A single tryptophan, the only one in this DUF2493 domain-containing protein from Eubacteriales, sits on a strand at the binding site. The site combines several strand residues with a largely hydrophobic helix face, and the binder is a nanobody.

The target sequence is: MQKKRREKAVKLAIVGSRTMGEEFYELLEKNVPNGVTTILSGGAKGADSLARRVAQERKIPLEEILPNYKIFGKMAPIVRNREIVQKADLVLCLWDGASPGTRNVIALCMELNKPFQLLEPEL

The starting nanobody is: QVQLQESGGGLVQPGGSLRLSCAASGSISSFNMMGWYRQAPGKQRELVAAIVGRSFLAYADSVKGRFTISRDNAKNTVYLQMNSLKPEDTAVYYCTAQRRSEIRTYWGQGTQVTVSS

Backbone model:
């Protein structure tokens, strides 16, 4: 139980395709729910850069969870994605409809019964 | 605005089959996800099956090999074929959908599936 005992920590993961450039910022930002206390992201380009901008402009703490290639080698992105999904209360996916990394996150959300929302803009 | 209407639920013996249908009020080609969730008494709602993006079909582990999701764009309908039904499949089944570029999730009213001797 915390000060402001009535406020809950709400961790929002923002994930998505590397192809999601700045033109999608408005779409993403207007869909970020109120009450988010931490934004989680993978620290990459595209949607992860948009997540950084959302966190900066809304003044929400950002936690970037980077792949650990030294420990996990080529599996590092998959292990990192699982950590993101496990930590999140909600996952917001900005997906180009094709990228395998974002598809992996969506599948993890389903496997782990994690609430998620999918944004798939037309490109 | 999207309206979803489920049908096809009912009472069935273990080992039997049912086919659920979900008719949408708009073109289902505009959706980036359509699927089925279920909720049993005292349990949280869980994903059963979904069509995600252009071609990704996702299934819960508990239903793989028994359930098949499909869609018919001409009829604006998504189907869930449920074979080899077990008592633990007893639940209210909800159709759900999201449109492209929209976070809002639309839900049907639910249809009861009961698997019992």
């Amino acid at each position: 139980m915390q000060k402001k005992r009535r406020e809950k920590a709400v961790k929002l993961a923002i994930v998505g395709s590397r192809t999601m450039g700045e033109e999608f910022y408005e779409l993403l930002e207007k869909n970020v729910p109120n009450g988010v206390t931490t934004i989680l992201s993978g620290g990459a380009k595209g949607a992860d850069s948009l997540a950084r901008r959302v966190a900066q402009e809304r003044k929400i703490p950002l936690e970037e969870i980077l792949p650990n290639y030294k420990i996990f080698g080529k599996m590092a992105p998959i292990v990192r994605n699982r950590e993101i999904v496990q930590k999140a209360d909600l996952v917001l996916c900005l997906w180009d409809g094709a990228s395998p990394g974002t598809r992996n996150v969506i599948a993890l959300c389903m496997e782990l019964n994690k609430p998620f929302q999918l944004l798939e803009p037309e490109l | 605005q999207v309206q979803l209407q489920e049908s096809g639920g009912g009472l069935v013996q273990p080992g039997g089959s049912l086919r659920l249908s979900c008719a949408a009020s708009g073109s289902i080609s505009s959706f980036n996800m359509m699927g089925w969730y279920r909720q049993a008494p005292g349990k949280q709602r869980e994903l059963v099956a979904a069509i995600v993006g252009r071609s990704f079909l996702a299934y819960a582990d508990s239903v793989k090999g028994r359930f098949t999701i499909s869609r018919d764009n001409a009829k604006n309908t998504v189907y869930l074929q449920m074979n080899s039904l077990k008592p633990e499949d007893t639940a209210v089944y909800y159709c759900t959908a999201q449109r492209r570029s929209e976070i809002r999730t639309y839900w049907g009213q639910g249809t009861q599936v009961t698997v019992s001797s």

All structures and effects described here come from computer prediction, and none has been confirmed by experiment. Residues are numbered sequentially along each chain, not by an antibody scheme.

At the start, the binder's CDR2 residues V52, F56 and A58 and framework residue L47 cover the target helix bearing R103, I106, A107 and M110. The binder's N32 (CDR1) and Q98 (CDR3) hydrogen-bond to the backbone of target L118, while its R100 forms a salt bridge with target E122. This design is the first running best, and each trial modifies whichever design holds that place.

In trial 1, the G53A+F56M variant should bind the target less tightly than the running best. Both positions lie in CDR2, where G53 grazes target W95 and E120, and F56 rests on target R103, I106 and A107. The variant has no reliable docked position. Methionine may cover the helix less well than a flat ring, or alanine may crowd the loop.

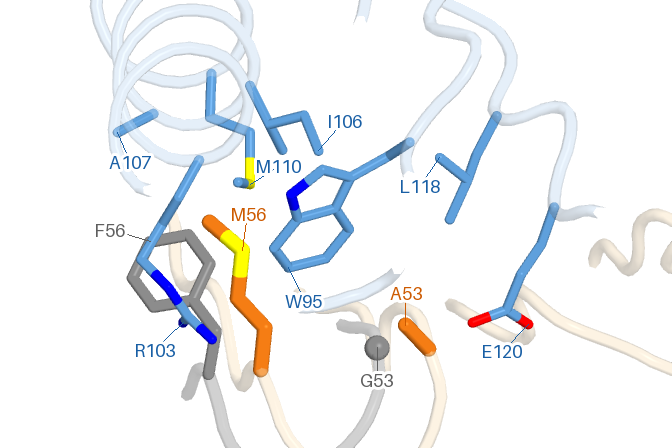
G53A and F56M near target W95, R103 and I106, with old side chains in gray, new ones in orange and target residues in blue. These views use one predicted model apiece and draw its polar contacts as dashes; some don't hold up in repeat predictions, and the text doesn't count them.

Trial 2 assesses V52L+R54E+T105F, and its predicted binding is far weaker. Before the change, V52 lies against target I106, R54 brushes target E120, and T105 in CDR3 brushes target Q117. Afterward the complex cannot be modelled with confidence. A glutamate at 54 could repel E120, although the two bulkier residues may also contribute.

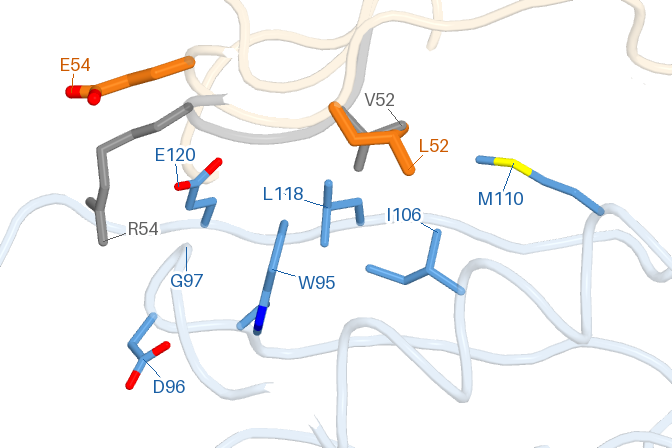
V52L and R54E, overlaid on the earlier design's pose, near target I106 and E120.

The N32V+V52W+A58F variant of trial 3 is predicted to bind much worse. Valine cannot make the side-chain hydrogen bond that N32 offers target L118, and two large rings replace small residues facing target I106 and M110. No dependable pose emerges. Crowding is plausible, since even a hydrophobic surface has limited room.

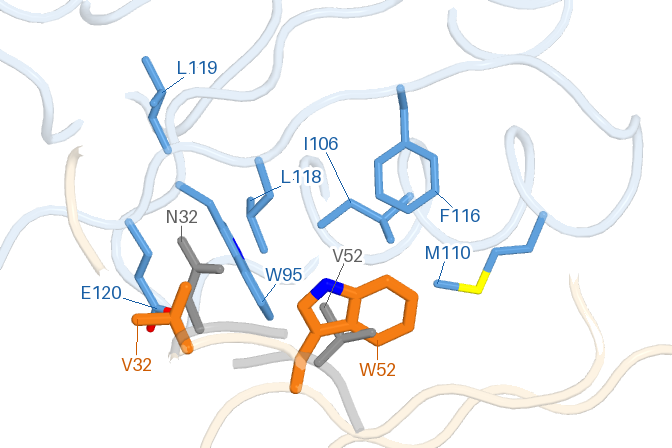
V52W and N32V, overlaid on the earlier design's pose, near target I106, M110 and L118.

For G53F+Q98S+R100K in trial 4, the prediction is a large loss. Serine may be too short to reach the target L118 backbone as Q98 does, lysine alters the partner of target E122, and phenylalanine adds bulk near target W95. With the docking left uncertain, these effects cannot be separated.

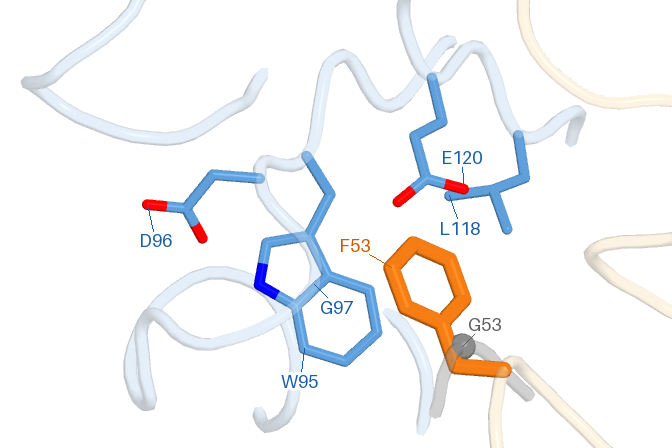
G53F near target W95, L118 and E120.

If the binder undergoes G53D, as in trial 5, its complex is expected to form far less readily. The glycine makes only glancing contact with target W95 and E120, yet replacing it alone leaves no trustworthy pose. Aspartate may be repelled by E120, but the earlier failures with neutral residues would also fit a need for glycine's small size or backbone freedom.

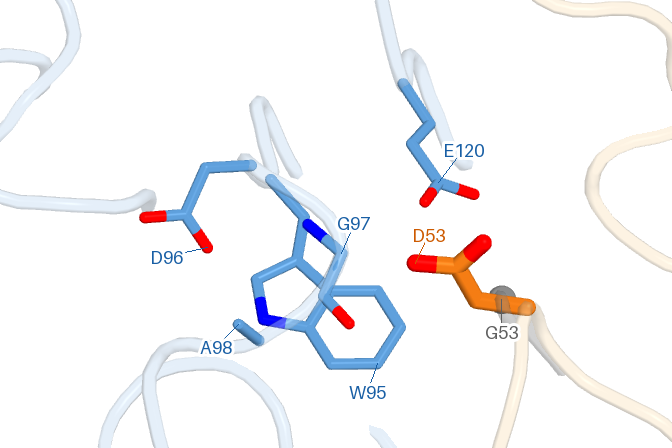
G53D, overlaid on the earlier design's pose, near target W95, D96 and E120.

My guess for trial 6 is that R54Y+E102V greatly weakens predicted binding. R54 sits at the margin of target E120, and E102 in CDR3 at the margin of target L118 and L119. Both charges give way to neutral side chains, and the binder finds no convincing placement. Such faint contacts do little to explain the loss.

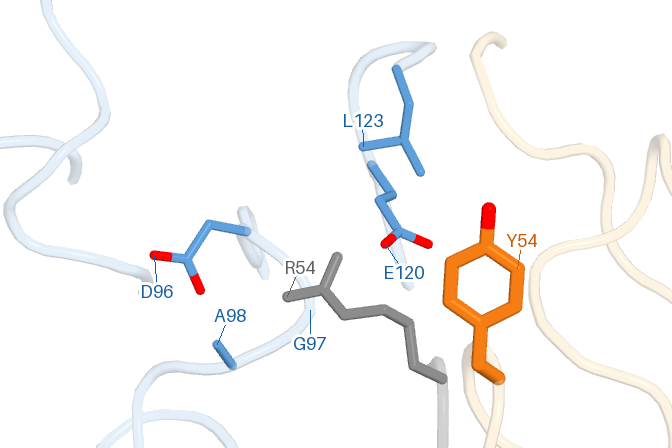
R54Y near target D96, E120 and L123.

In trial 7, the I103V variant should bind far more tightly. The binder's isoleucine, in CDR3, packs against target N31, L92 and Q117, whereas valine, one carbon smaller, meets L90 and Q117. Across the interface, binder R54 gains a hydrogen bond to the backbone of target E120. The shorter side chain may let the whole nanobody settle more favorably. I103V is carried forward as the running best.

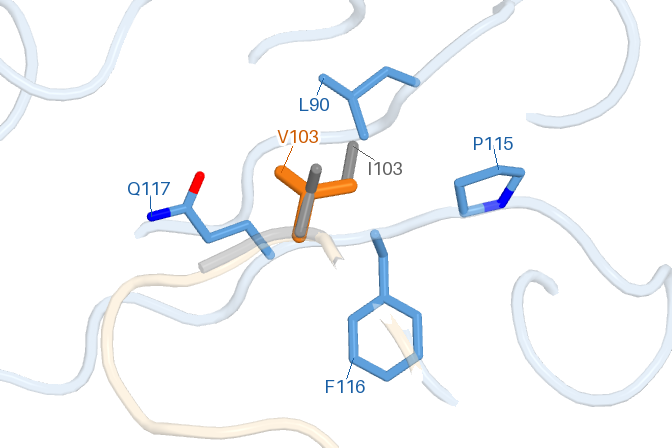
I103V near target L90 and Q117, with the old binder overlaid on the new pose.

Trial 8 assesses R54T, and its predicted binding is far weaker than that of the running best. R54 now engages target E120 through packing, hydrogen bonds and a salt bridge. Threonine has neither the reach nor the positive charge of arginine, which may be why the variant lacks a credible pose.

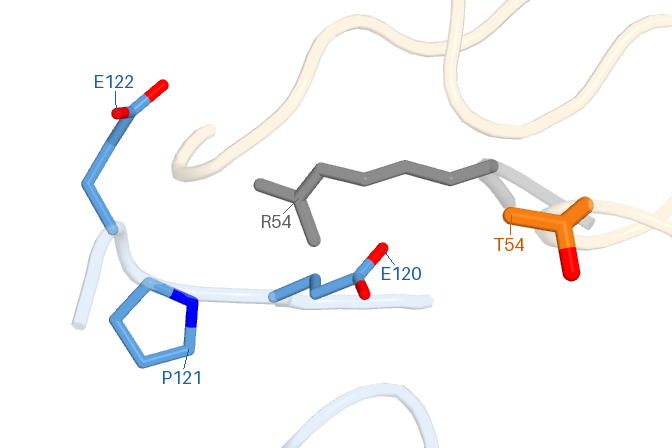
R54T near target E120, P121 and E122.

The F56G+S101H+V103Y variant of trial 9 is predicted to bind worse. Glycine gives up the ring's packing on target W95, R103 and I106, retaining only a trace of contact with W95. In CDR3, histidine loses the hydrogen bond between S101 and target Q117, which involves a backbone atom. Tyrosine spreads over target L90, P115, F116 and Q117, but that extra coverage apparently fails to offset the losses.

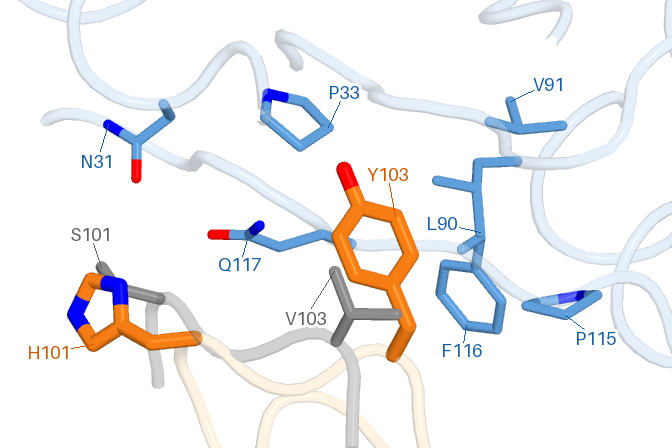
V103Y and S101H near target L90, F116 and Q117.

For R54F in trial 10, the prediction is a large loss. Phenylalanine is bulky, but its ring can supply neither arginine's hydrogen bonds nor its salt bridge to target E120, and the docking becomes unreliable. Together with R54T, this suggests that size alone cannot replace a long, positively charged side chain.

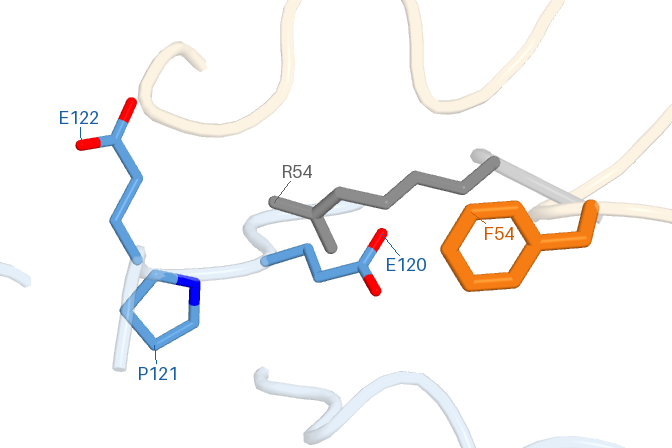
R54F near target E120, P121 and E122.

If the binder undergoes V52I+F56W+S101G, as in trial 11, its complex is expected to form less readily. Isoleucine keeps the valine's contact with target I106 but loses M110. Tryptophan covers target R103, I106 and A107 without the phenylalanine's contact with W95. The pose shifts: G101 pairs its backbone with that of target E120, and binder R54 loses hydrogen bonds and packing there. The new seating seems less favorable overall.

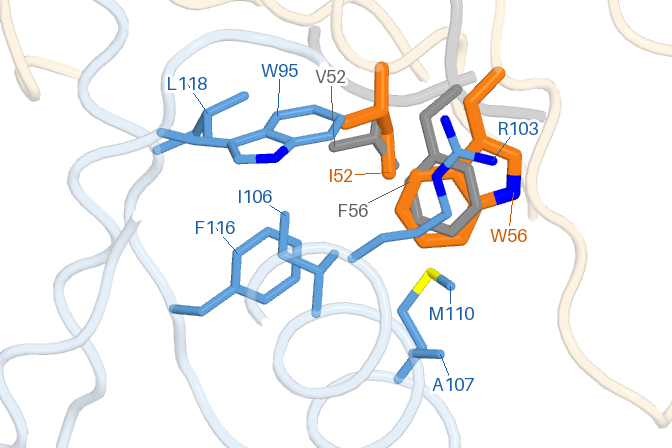
F56W and V52I near target W95, I106 and M110.

My guess for trial 12 is that F56W+S101G+E102A strengthens predicted binding. Here tryptophan keeps target W95, R103 and I106 and adds A107 and M110, as a broad ring can on a hydrophobic helix face. G101 preserves the hydrogen bond to target Q117, and A102, like the glutamate before it, hardly meets the target. The contrast with trial 11 could reflect keeping V52, adding E102A, or both. All three substitutions join the running best.

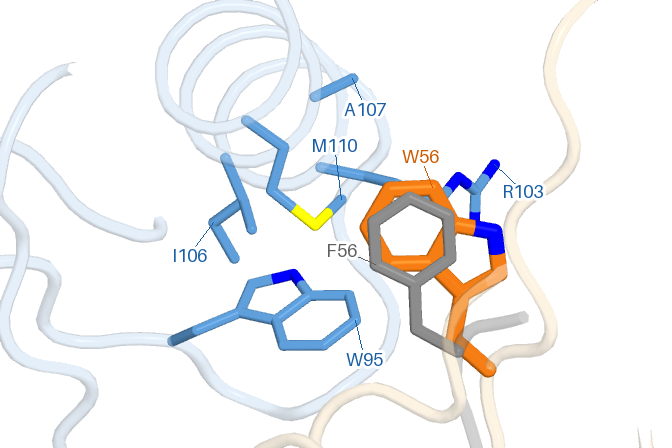
F56W near target W95, R103, I106, A107 and M110.

In trial 13, the G53N+R54G+G101Y variant should bind far less tightly. It removes the arginine, which now forms salt bridges with target E120 and E122, and puts side chains on two glycines, one close to target L118 and one bonded to target Q117. Any of these changes could account for the absence of a reliable pose.

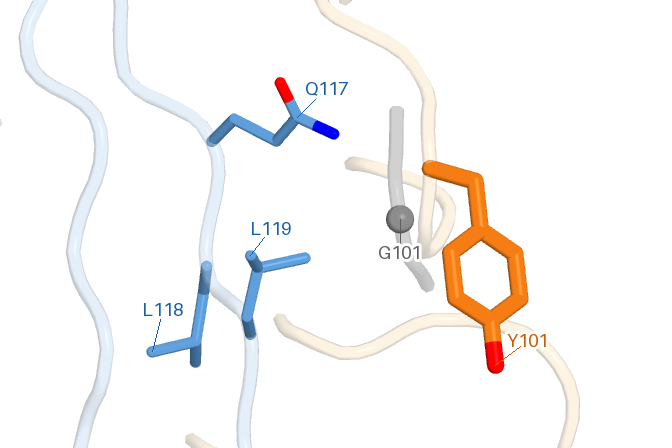
G101Y, overlaid on the earlier design's pose, near target Q117, L118 and L119.

Trial 14 assesses N32L+R54G+A58E, and its predicted binding is far weaker. Leucine replaces an asparagine resting on target L118, glutamate brings a charge beside hydrophobic target M110, and glycine removes the salt bridges of R54. The complex is again poorly defined. Given the earlier single substitutions at 54, losing arginine may be enough.

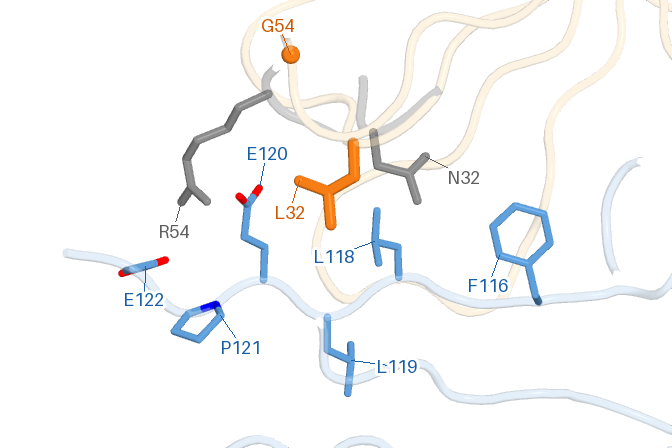
R54G and N32L near target L118, E120 and E122.

The G101A variant of trial 15 is predicted to bind much worse. One added methyl group costs the hydrogen bond to target Q117, leaving alanine in faint contact with target L27, and binder R54 loses its salt bridge to target E120. Serine made the Q117 bond in an earlier design, so size alone is an unlikely explanation. Alanine may favor a different CDR3 shape.

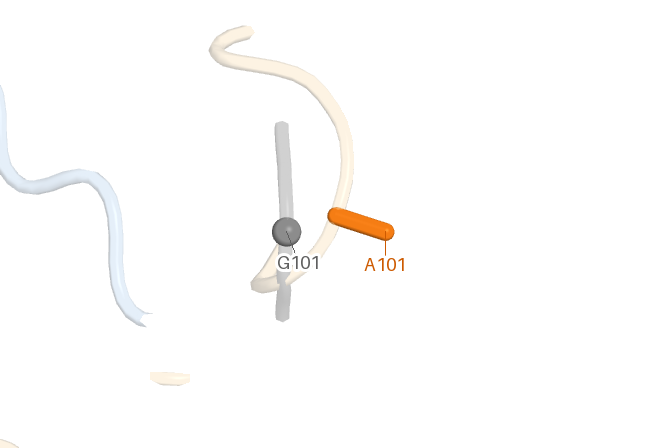
G101A, with the old binder overlaid on the new pose and no target residue close enough to be drawn.

For Q98R+V103I in trial 16, the prediction is a loss. Arginine keeps the hydrogen bond that Q98 now makes to the backbone of target F116 and adds packing there, while isoleucine meets the same target L90 and Q117 as valine. The cost may lie elsewhere, as binder Y37 loses a hydrogen bond to the target M110 backbone and R54 loses contacts with target E120.

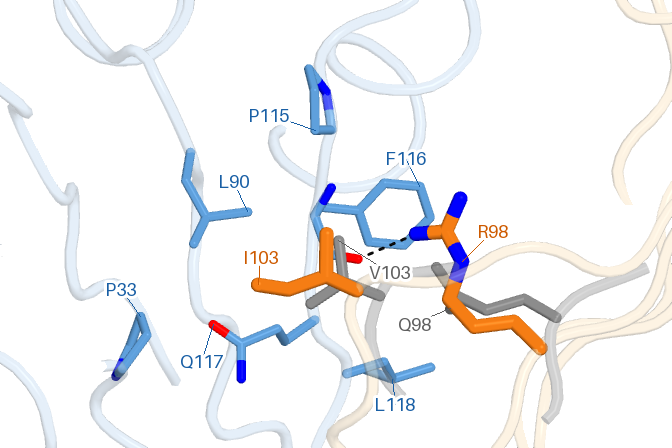
V103I and Q98R near target L90, F116 and Q117.

If the binder undergoes Q98R alone, as in trial 17, its complex is expected to form less readily. Arginine again bonds to and packs against target F116, and the same Y37 and R54 contacts disappear, so those changes do not require V103I. Binder N32 and G101 gain hydrogen bonds to target L118, to no net benefit. The longer side chain may nudge the nanobody out of its preferred position.

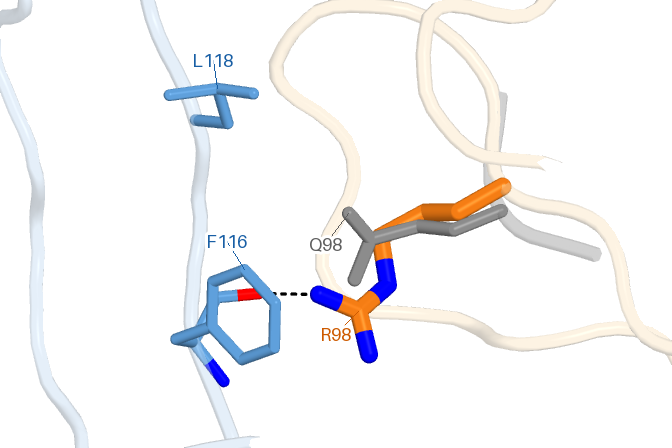
Q98R near target F116 and L118.

My guess for trial 18 is that G53R+Q98E+G101L greatly weakens predicted binding. Two glycines receive large side chains, and glutamate lacks the amide donor with which Q98 can bond to the target F116 backbone. No pose is convincing, in keeping with the earlier difficulties at all three positions.

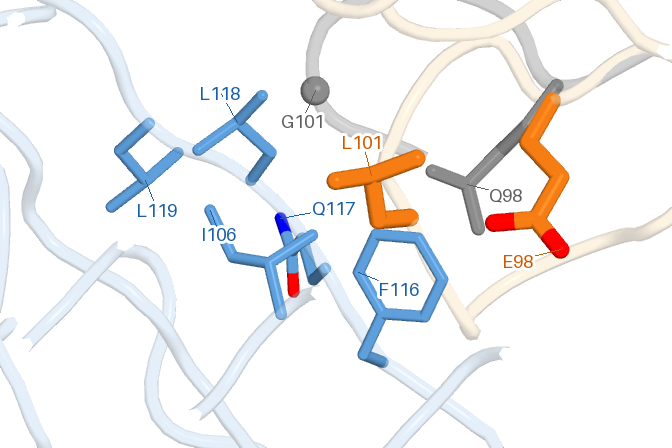
G101L and Q98E, overlaid on the earlier design's pose, near target F116, Q117 and L118.

In trial 19, the N32S+A58N variant should bind more tightly. Serine keeps the packing on target L118, and asparagine reaches target M110, which alanine only skims. Binder M33 and A50 also come to rest on M110, while R54 loses hydrogen bonds and packing with target E120. Closer enclosure of the methionine may outweigh that loss, though neither substitution is tested alone. Both are carried forward.

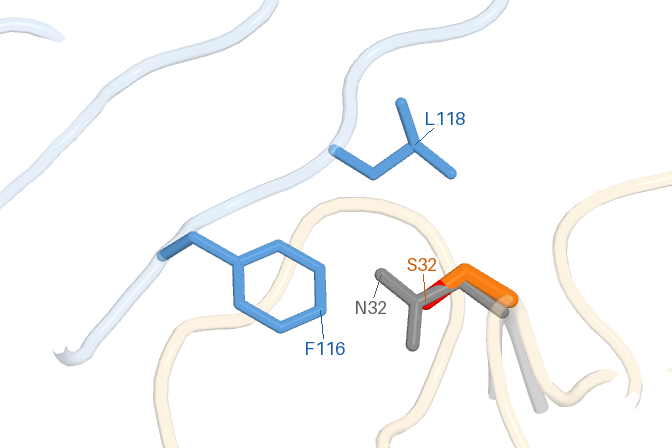
N32S near target F116 and L118.

This design, N32S+F56W+A58N+S101G+E102A+I103V relative to the start, is the overall best. It is predicted to bind far better than the starting nanobody, with a confidently modelled interface.

Its sequence is: QVQLQESGGGLVQPGGSLRLSCAASGSISSFSMMGWYRQAPGKQRELVAAIVGRSWLNYADSVKGRFTISRDNAKNTVYLQMNSLKPEDTAVYYCTAQRRGAVRTYWGQGTQVTVSS

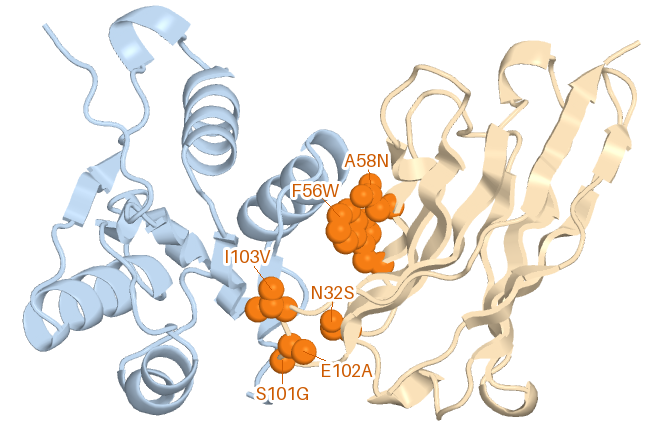
The final complex, with the target in pale blue, the binder in pale orange and side chains that differ from the start as orange spheres.

The predictions favor a binder that covers the target's helix while hydrogen-bonding along its neighboring strand. On the helix, target M110 is surrounded by binder M33, L47, A50, V52 and N58, all small or medium side chains. A broad aromatic ring at binder position 56 spans target W95, R103, I106 and A107. Variants that enlarge V52 all fare worse in the predictions, though each carries other substitutions.

Along the strand, the predictions favor glutamine at binder position 98 to bond with the target F116 backbone, and glycine at 101 to bond with target Q117 and L118. A compact valine at 103 suits target L90 and Q117, and a small serine at 32 fits against target L118.

The predictions also favor keeping glycine at binder position 53 and arginine at 54. Every variant replacing either loses its reliable pose, although R54 is not among the main contacts of the final model, so its salt bridges may be only part of the reason. The changes to avoid include a negative charge at 53, a neutral residue at 54, arginine at 98 and alanine at 101. Added bulk can bring new local contacts and still lower predicted binding, apparently by disturbing the fit elsewhere.